Substitutions in a nanobody against a PPOX class F420-dependent enzyme

The starting design was a nanobody modelled against a PPOX class F420-dependent enzyme from Actinomycetes. It sat across a helix near the target's N terminus and the strand and loop at its C terminus. All structures and outcomes were computed rather than measured, with each effect judged by comparing one predicted interface with another.

Target sequence: MPTPPLPPDAVELLRRPNPAVMATLRADGAPASAATWYLWQDDGRVLLNLDATRVRLGHLRRDPRVSLTVLDAESWYTHLTLVGRVVELREDHGLADIDRLSRHYGGQPYADRTSPRWSAVVEVERWHGWGEQRA

Starting nanobody sequence: DVQLVESGGGLVQAGGSLRLSCAASGFTFSSNNMYWGRQAPGKGREWVSFIKADGSTIAYASSVKGRFTISRDNAKNTLYLQMNNLKPEDTALYYCAKRKKGSWEIENHSWGQGTQVTVSS

This is the structural model for those sequences.
């Protein structure tokens, strides 16, 4: 798998609100995966955001390794995998981060204003792209 | 066989401009996304810009955004890169590329021979 920087077409794919799956490691080493929103940031890191009650948050506190598979919404045969680690885990005070993600994917601030949330910032170490981007 | 022939490189002062061309043959140019890459002395090859087959989507590496413009003429099977406000850091061998089926790794592309761009301070 190549290392950063990602090519411009990979970045263009990541900038769109595509469906994605994150993978984390359980305490017993077994993989866990879930659909997730993500936000590609201008510094080449990925913003993730989780409800404070998610077991995946506990996984990341124990083991920061994470992968994210991003599927082109127009054709899932085109996809991009990011392999990296969480370098920052912080409370999303004021829900600012989840609002950025919610606006990106759905055009609206996040509806649940009361549940605590956490942001995870992922530094990308390796990547792999597959398929053809269509016109 | 896929053929990609770059031209338009040369020596230019910092702040200057160059226009690169890539003549393509051996495949249906209008059905293929096209790429520019570059390789500076002693460094690995890096991606510079991307354009979809129909020209509808364009992307740039952050280091060249706002200074470089990719375009294509599907009737002439030609890819272009307009380079403005050139900096010494842009000194490299510039290649056009077509992705092969499958993986996006740099080795899974057809590359031209390259055209040298040298930017003097």

Residues were numbered sequentially along each chain, not by an antibody scheme. On the helix side, the binder's Tyr35 and Arg99 made a hydrogen bond and a salt bridge, respectively, to target Asp9, while its framework residue Trp47 lay against target Pro7 and Pro8. CDR3 ran alongside target Gly129 to Gly131, and parts of CDR1 and CDR2 reached the target's tail. This design was the first baseline, meaning the best design so far, on which each variant was built.

The first design carried Gly102→Trp/Glu105→Met in CDR3. Gly102 had shared a backbone hydrogen bond with target Gly131, and Glu105 had rested against target Pro2. The pair was computed to be unfavorable and was dropped. No reliable binding arrangement emerged, and the effects of the two substitutions could not be separated.

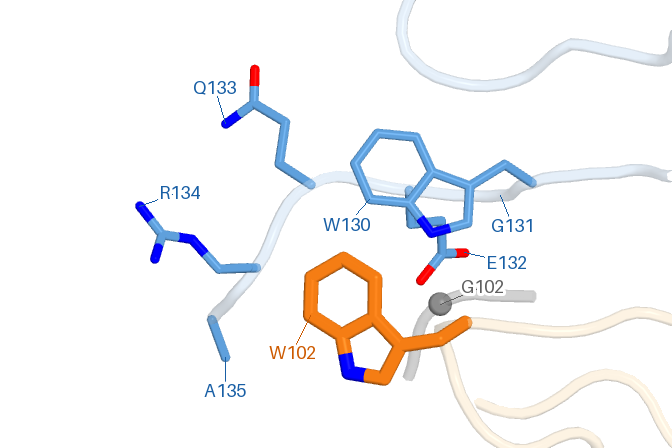
Gly102→Trp is shown beside target Trp130 to Ala135, with the old residue in gray, the new side chain in orange and the target's residues in blue. Throughout, dashed lines are the polar contacts of just the one model drawn; only those that persist from model to model count as bonds in the text.

Gly102→Asn put a smaller, polar side chain on the same backbone partner of target Gly131. It was predicted to be harmful, and the baseline stood. The nanobody's placement was uncertain, so contacts offered no explanation.

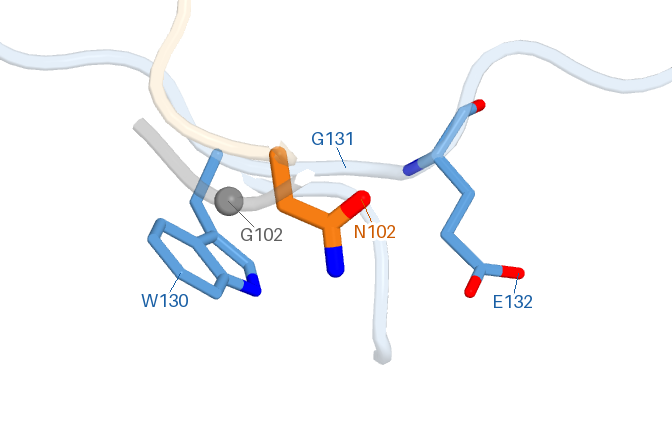
Gly102→Asn is shown with target Trp130, Gly131 and Glu132.

Trp104→Thr shrank a CDR3 residue that had touched target Ala10, Thr78, Trp127 and Gln133 and hydrogen-bonded to the target backbone from Gly129 to Gly131. This design was computed to be unfavorable and was set aside without a dependable model of the complex. Threonine was probably too short to span the helix and strand as the indole ring had.

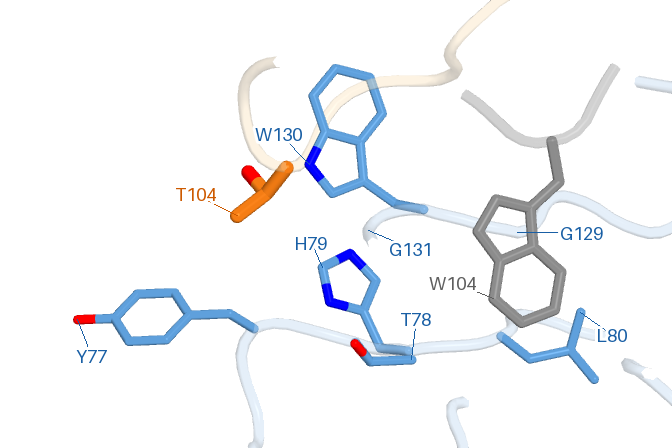
Trp104→Thr is overlaid on the baseline pose, near target Thr78, Leu80, Gly129 and Trp130.

The next design combined Phe50→Trp/Ser103→Leu. In CDR2, Phe50 had lain against target Asp9 and Gln133, while Ser103 in CDR3 had touched target Trp130. The combination was predicted to be helpful and became the baseline. Trp50 covered target Pro8, Asp9 and Glu12 and hydrogen-bonded to Asp9, and Leu103 reached target His128 as well as Trp130. The nanobody shifted, gaining a salt bridge from its Lys52 to target Glu12 while its Thr57 lost touch with that glutamate. Tryptophan offers a ring NH that phenylalanine lacks, and leucine offers nonpolar surface to the strand's aromatic side chains, so either could have contributed.

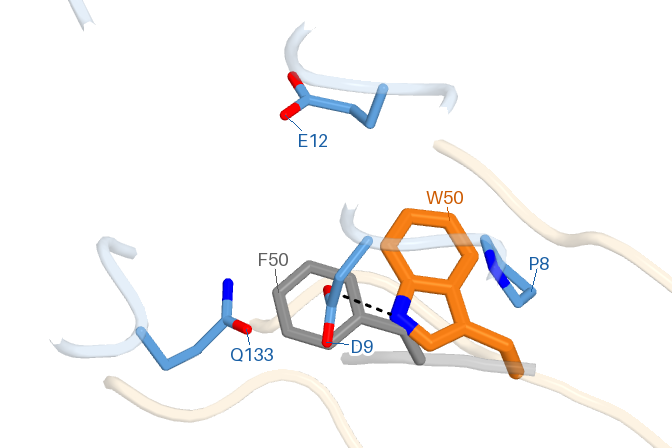
Phe50→Trp is shown with target Pro8, Asp9, Glu12 and Gln133.

Gly102→Asn was then made on this baseline, where the glycine still bonded to the backbone of target Gly131. The substitution was computed to be strongly unfavorable and was not kept. Again there was no trustworthy pose from which to read a cause.

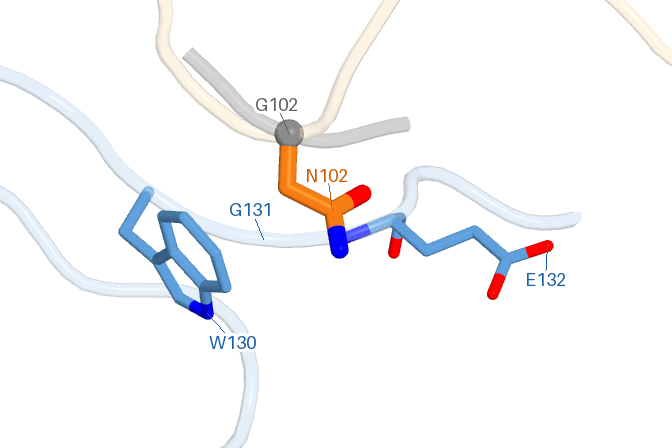
Gly102→Asn is shown in the Trp50/Leu103 background, next to target Trp130, Gly131 and Glu132.

Ser31→Asn/Thr57→Arg/Gly102→Asn changed all three CDRs. Ser31 had only grazed target Arg134 and Ala135, Thr57 had no consistent partner, and Gly102 had its backbone bond to target Gly131. Together they were predicted to be helpful, and all three were carried forward. Asn31 hydrogen-bonded to the backbone of target Ala135. Arg57 formed salt bridges with target Glu12 and Glu74, although it also lay against the positively charged target Arg16, and binder Lys52 gained a salt bridge to that same Glu74. Asn102 preserved the bond to target Gly131, lay along Trp130 to Glu132 and bonded to the backbone of Gln133.

Asn102 alone had twice been computed to be unfavorable, so its effect apparently depended on its companions. The new charge pairs may have steadied an arrangement that accommodated it, but no substitution could be credited individually.

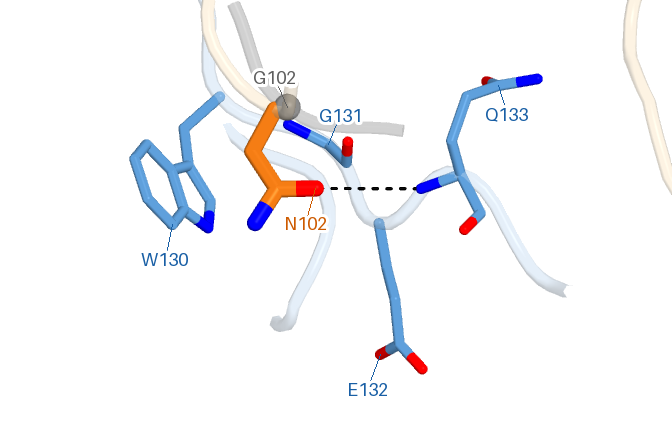
Gly102→Asn, made together with Ser31→Asn/Thr57→Arg, is shown beside target Trp130 to Gln133.

Asn32→Arg/Arg57→Tyr/Asn102→Arg came next. Asn32 in CDR1 had hydrogen-bonded to target Gln133, Arg57 had paired with target Glu12 and Glu74, and Asn102 had followed target Trp130 to Gln133. Predicted to be very harmful, the design was discarded. It found no clear placement. Tyrosine could not replace the salt bridges, and the long arginines may have crowded the target's tail.

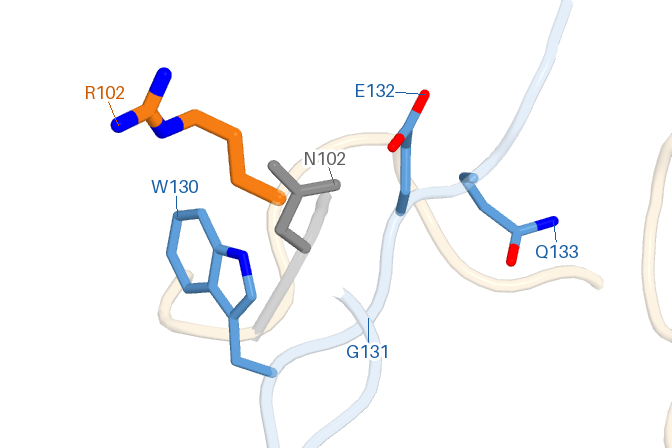
Asn102→Arg is superimposed on the baseline pose beside target Trp130 to Gln133.

In Asn33→Met/Trp104→Lys, the CDR1 asparagine had no stable contact by this stage, whereas the tryptophan had nestled among target Asp9, Ala10, Thr78, Leu80, Trp127, Gly129 and Trp130. The result was computed to be highly unfavorable, leaving the baseline unchanged. The complex was poorly defined. Placing a charged amine in a largely nonpolar site would plausibly be costly, though the methionine may also have mattered.

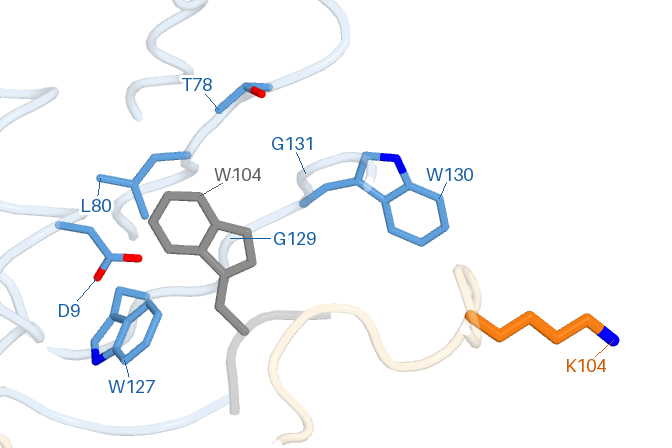
Trp104→Lys is overlaid on the baseline pose among target Asp9, Thr78, Leu80 and Trp127.

Another design carried Asn32→Arg/Trp50→Phe/Trp104→Phe. Asn32 had bonded to target Gln133, Trp50 had pressed against target Asp9 and Glu12, and Trp104 had occupied the site by target Leu80 and Trp127. These substitutions were predicted to be very harmful and were not retained. No convincing pose remained. The smaller rings may have covered too little surface, but Arg32, present in an earlier discarded design, was also a possible cause.

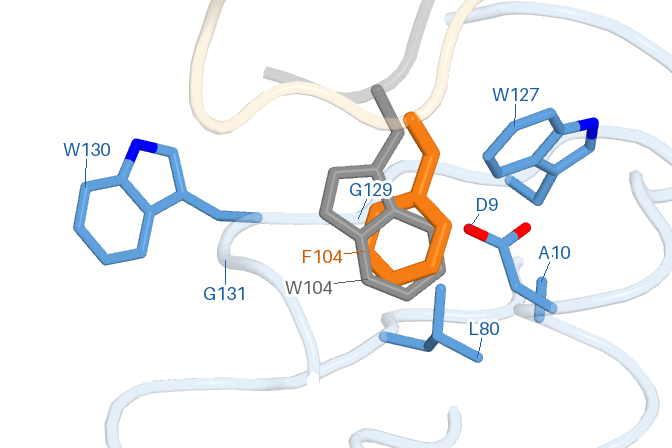
Trp104→Phe is shown with target Asp9, Ala10, Leu80, Trp127 and Trp130.

Ala59→Val enlarged a CDR2 side chain that had touched target Pro8 and Glu12. It was computed to be strongly favorable and joined the baseline. Val59 kept both contacts and added target Val11. The binder's Tyr35 and Trp50 came back onto target Pro8 and its Asn31 settled against target Arg134, while its Asn32 lost the bond to target Gln133 and its Trp50 stopped packing against target Asp9. As the only substitution, valine accounted for the gain, probably because its extra methyl groups filled space along the helix's nonpolar patch.

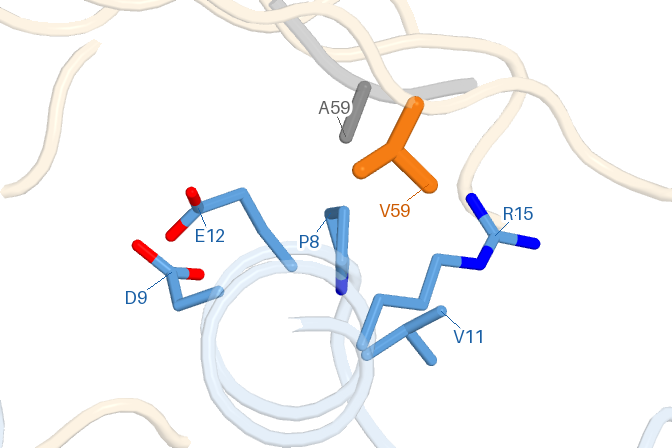
Ala59→Val is shown against target Pro8, Asp9, Val11, Glu12 and Arg15.

Trp104→Val put a small hydrophobic residue where the indole had reached from target Pro7 and Ala10 to Leu80, Trp127 and Trp130. The change was predicted to be very harmful, and the tryptophan stayed. Although the variant could not be placed reliably, the result suggested that this site needed a large, flat side chain and that hydrophobicity alone was insufficient.

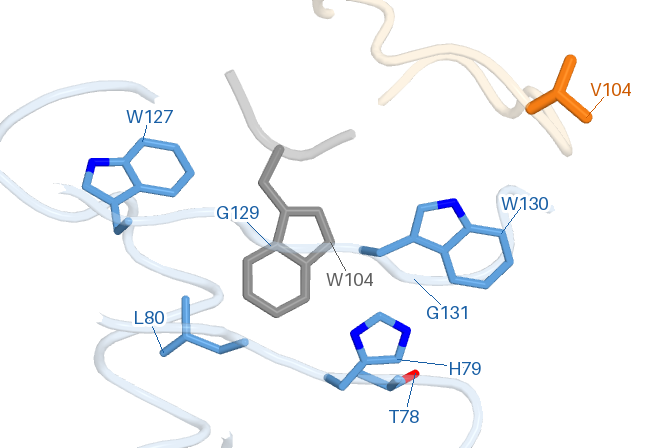
Trp104→Val is laid onto the baseline pose near target Thr78, Leu80, Trp127 and Trp130.

Glu105→Trp replaced the CDR3 residue next to target Pro2. This was computed to be strongly unfavorable and was left behind. Trp105 lay on target Gly129 and Trp130 instead, and the nanobody moved. Its Lys52 and Ala53 picked up target Ala135, but its Trp50 traded a hydrogen bond to target Asp9 for simple packing, its Lys52 lost the salt bridge to target Glu74, and its Asn31 left target Arg134. The new aromatic contact seemingly came at the expense of more useful interactions elsewhere.

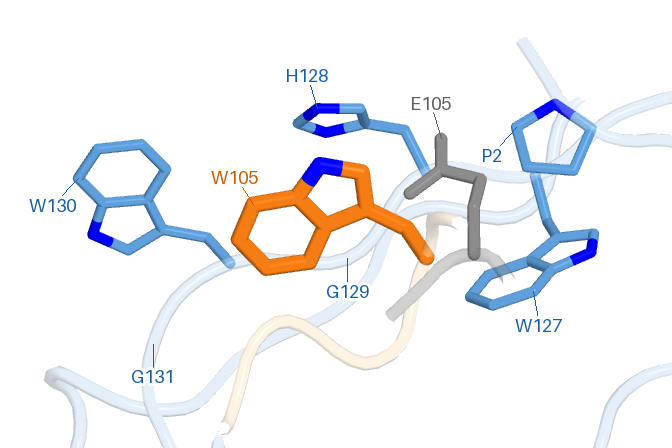
Glu105→Trp is shown with target Pro2 and Trp127 to Gly131.

Asn33→Tyr/Val59→Trp/Lys98→Ser followed. Asn33 had brushed target Asp9, Val59 had fitted against target Pro8, Val11 and Glu12, and Lys98 in CDR3 had skimmed target Gln133 and Arg134. The set was predicted to be very harmful, so the baseline held. Its binding geometry was unresolved. Tryptophan may have overfilled the space that suited valine, though the other substitutions could have shared the blame.

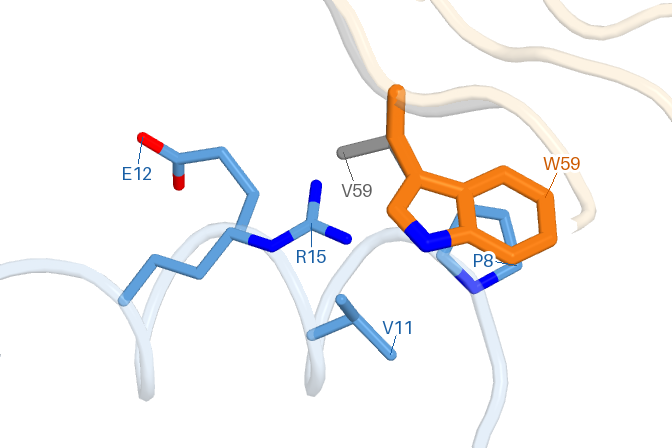
Val59→Trp is overlaid on the baseline pose against target Pro8, Val11, Glu12 and Arg15.

Tyr35→Leu/Leu103→Ile altered both sides of the interface. Tyr35 had contacted target Pro8 and hydrogen-bonded to target Asp9, and Leu103 had leaned on target His128. Computed to be highly unfavorable, the pair went no further. With no settled pose, the loss of the tyrosine hydroxyl and isoleucine's branching close to the backbone both remained possible explanations.

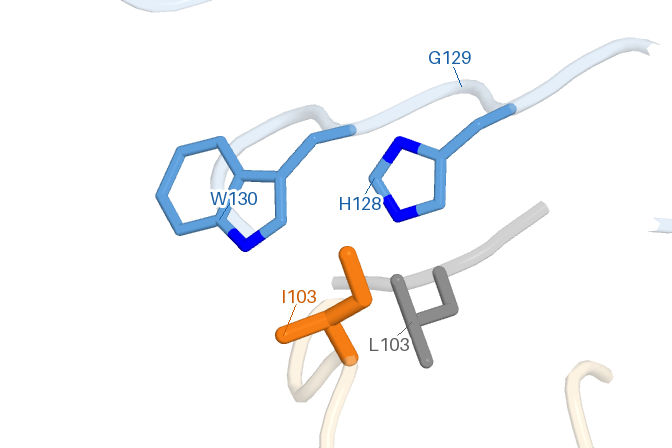
Leu103→Ile is superimposed on the baseline pose beside target His128, Gly129 and Trp130.

Arg57→Gln put a neutral amide where arginine had bridged target Glu12 and Glu74 while lying close to the like charge of target Arg16. It was predicted to be very harmful, and arginine was retained. The model gave no firm placement, but this single substitution suggested that the salt bridges outweighed any nearby repulsion.

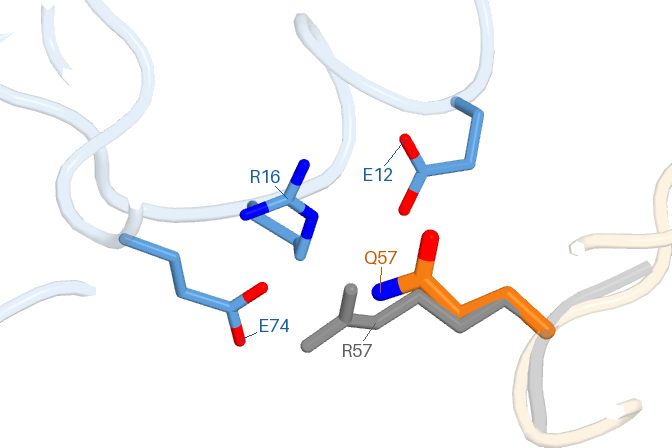
Arg57→Gln is laid onto the baseline pose with target Glu12, Arg16 and Glu74.

Lys98→Asp/Lys100→Thr/Lys101→His replaced CDR3 lysines that had made only glancing contact with target Gln133 and, for Lys98, target Arg134. The design was computed to be strongly unfavorable and was not adopted. It lacked a dependable pose, and such faint contacts did not explain the result. A change in loop shape or reduced positive charge near an acidic site might have been responsible.

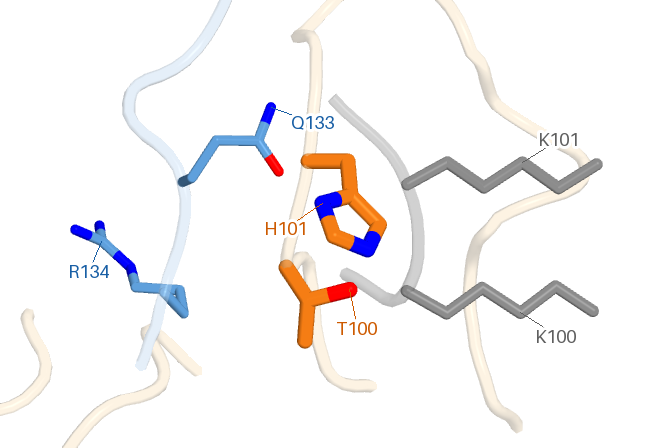
Lys100→Thr/Lys101→His is shown near target Gln133 and Arg134.

Arg57→Asn/Asn102→Asp/Glu105→Arg redistributed charge. Arg57 had paired with target Glu12 and Glu74, Asn102 had bonded to the backbone of target Gly131 and Gln133, and Glu105 had touched target Pro2. The combination was predicted to be very harmful and was dropped. No credible arrangement was obtained. Losing the arginine fitted the earlier results at position 57, and Asp102 may also have been repelled by target Glu132.

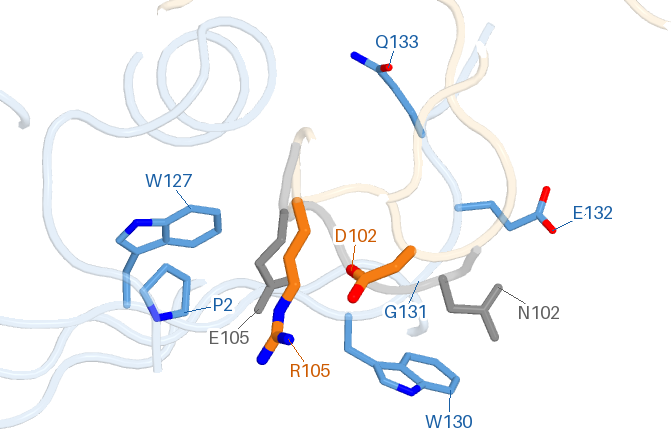
Asn102→Asp/Glu105→Arg is shown with target Pro2, Trp127 and Trp130 to Gln133.

The best design overall carried Ser31→Asn/Phe50→Trp/Thr57→Arg/Ala59→Val/Gly102→Asn/Ser103→Leu. It was computed to be far more favorable than the start, and its interface was predicted with confidence.

Final nanobody sequence: DVQLVESGGGLVQAGGSLRLSCAASGFTFSNNNMYWGRQAPGKGREWVSWIKADGSRIVYASSVKGRFTISRDNAKNTLYLQMNNLKPEDTALYYCAKRKKNLWEIENHSWGQGTQVTVSS

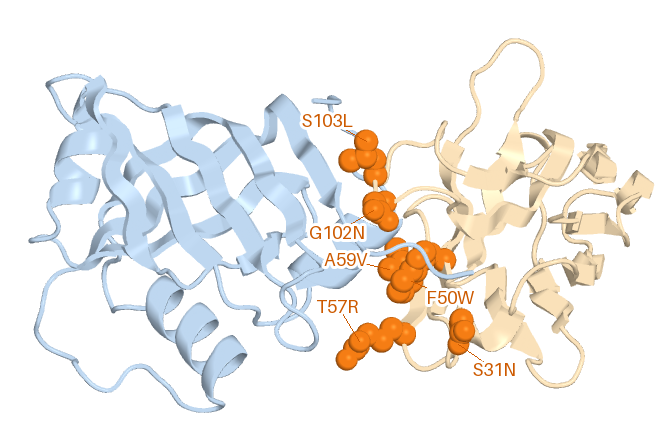
The whole final complex is shown with the target in pale blue, the binder in pale orange and the side chains that differ from the start as orange spheres.

Against this target, the predictions favored a binder that held both the N-terminal helix and the C-terminal strand. On the helix side, that meant a compact hydrophobic valine at binder position 59 against target Pro8 and Val11, and a long, positive arginine at position 57 for target Glu12 and Glu74, supported by binder Lys52. The binder's Tyr35, Trp50 and Arg99 supplied hydrogen bonds and charge to target Asp9, while its Trp47 covered the neighboring prolines. On the strand side, they favored a large indole at position 104 and backbone pairing with target Gly129 and Gly131. The binder's Asn31, Trp50, Asn102 and Leu103 were supported only in combinations.

The predictions argued against shrinking binder Trp104, neutralizing Arg57, placing tryptophan at position 105 or introducing Asn102 on its own. Less directly, they also discouraged bulky residues at positions 32, 59 and 102, and the joint removal of the CDR3 lysines.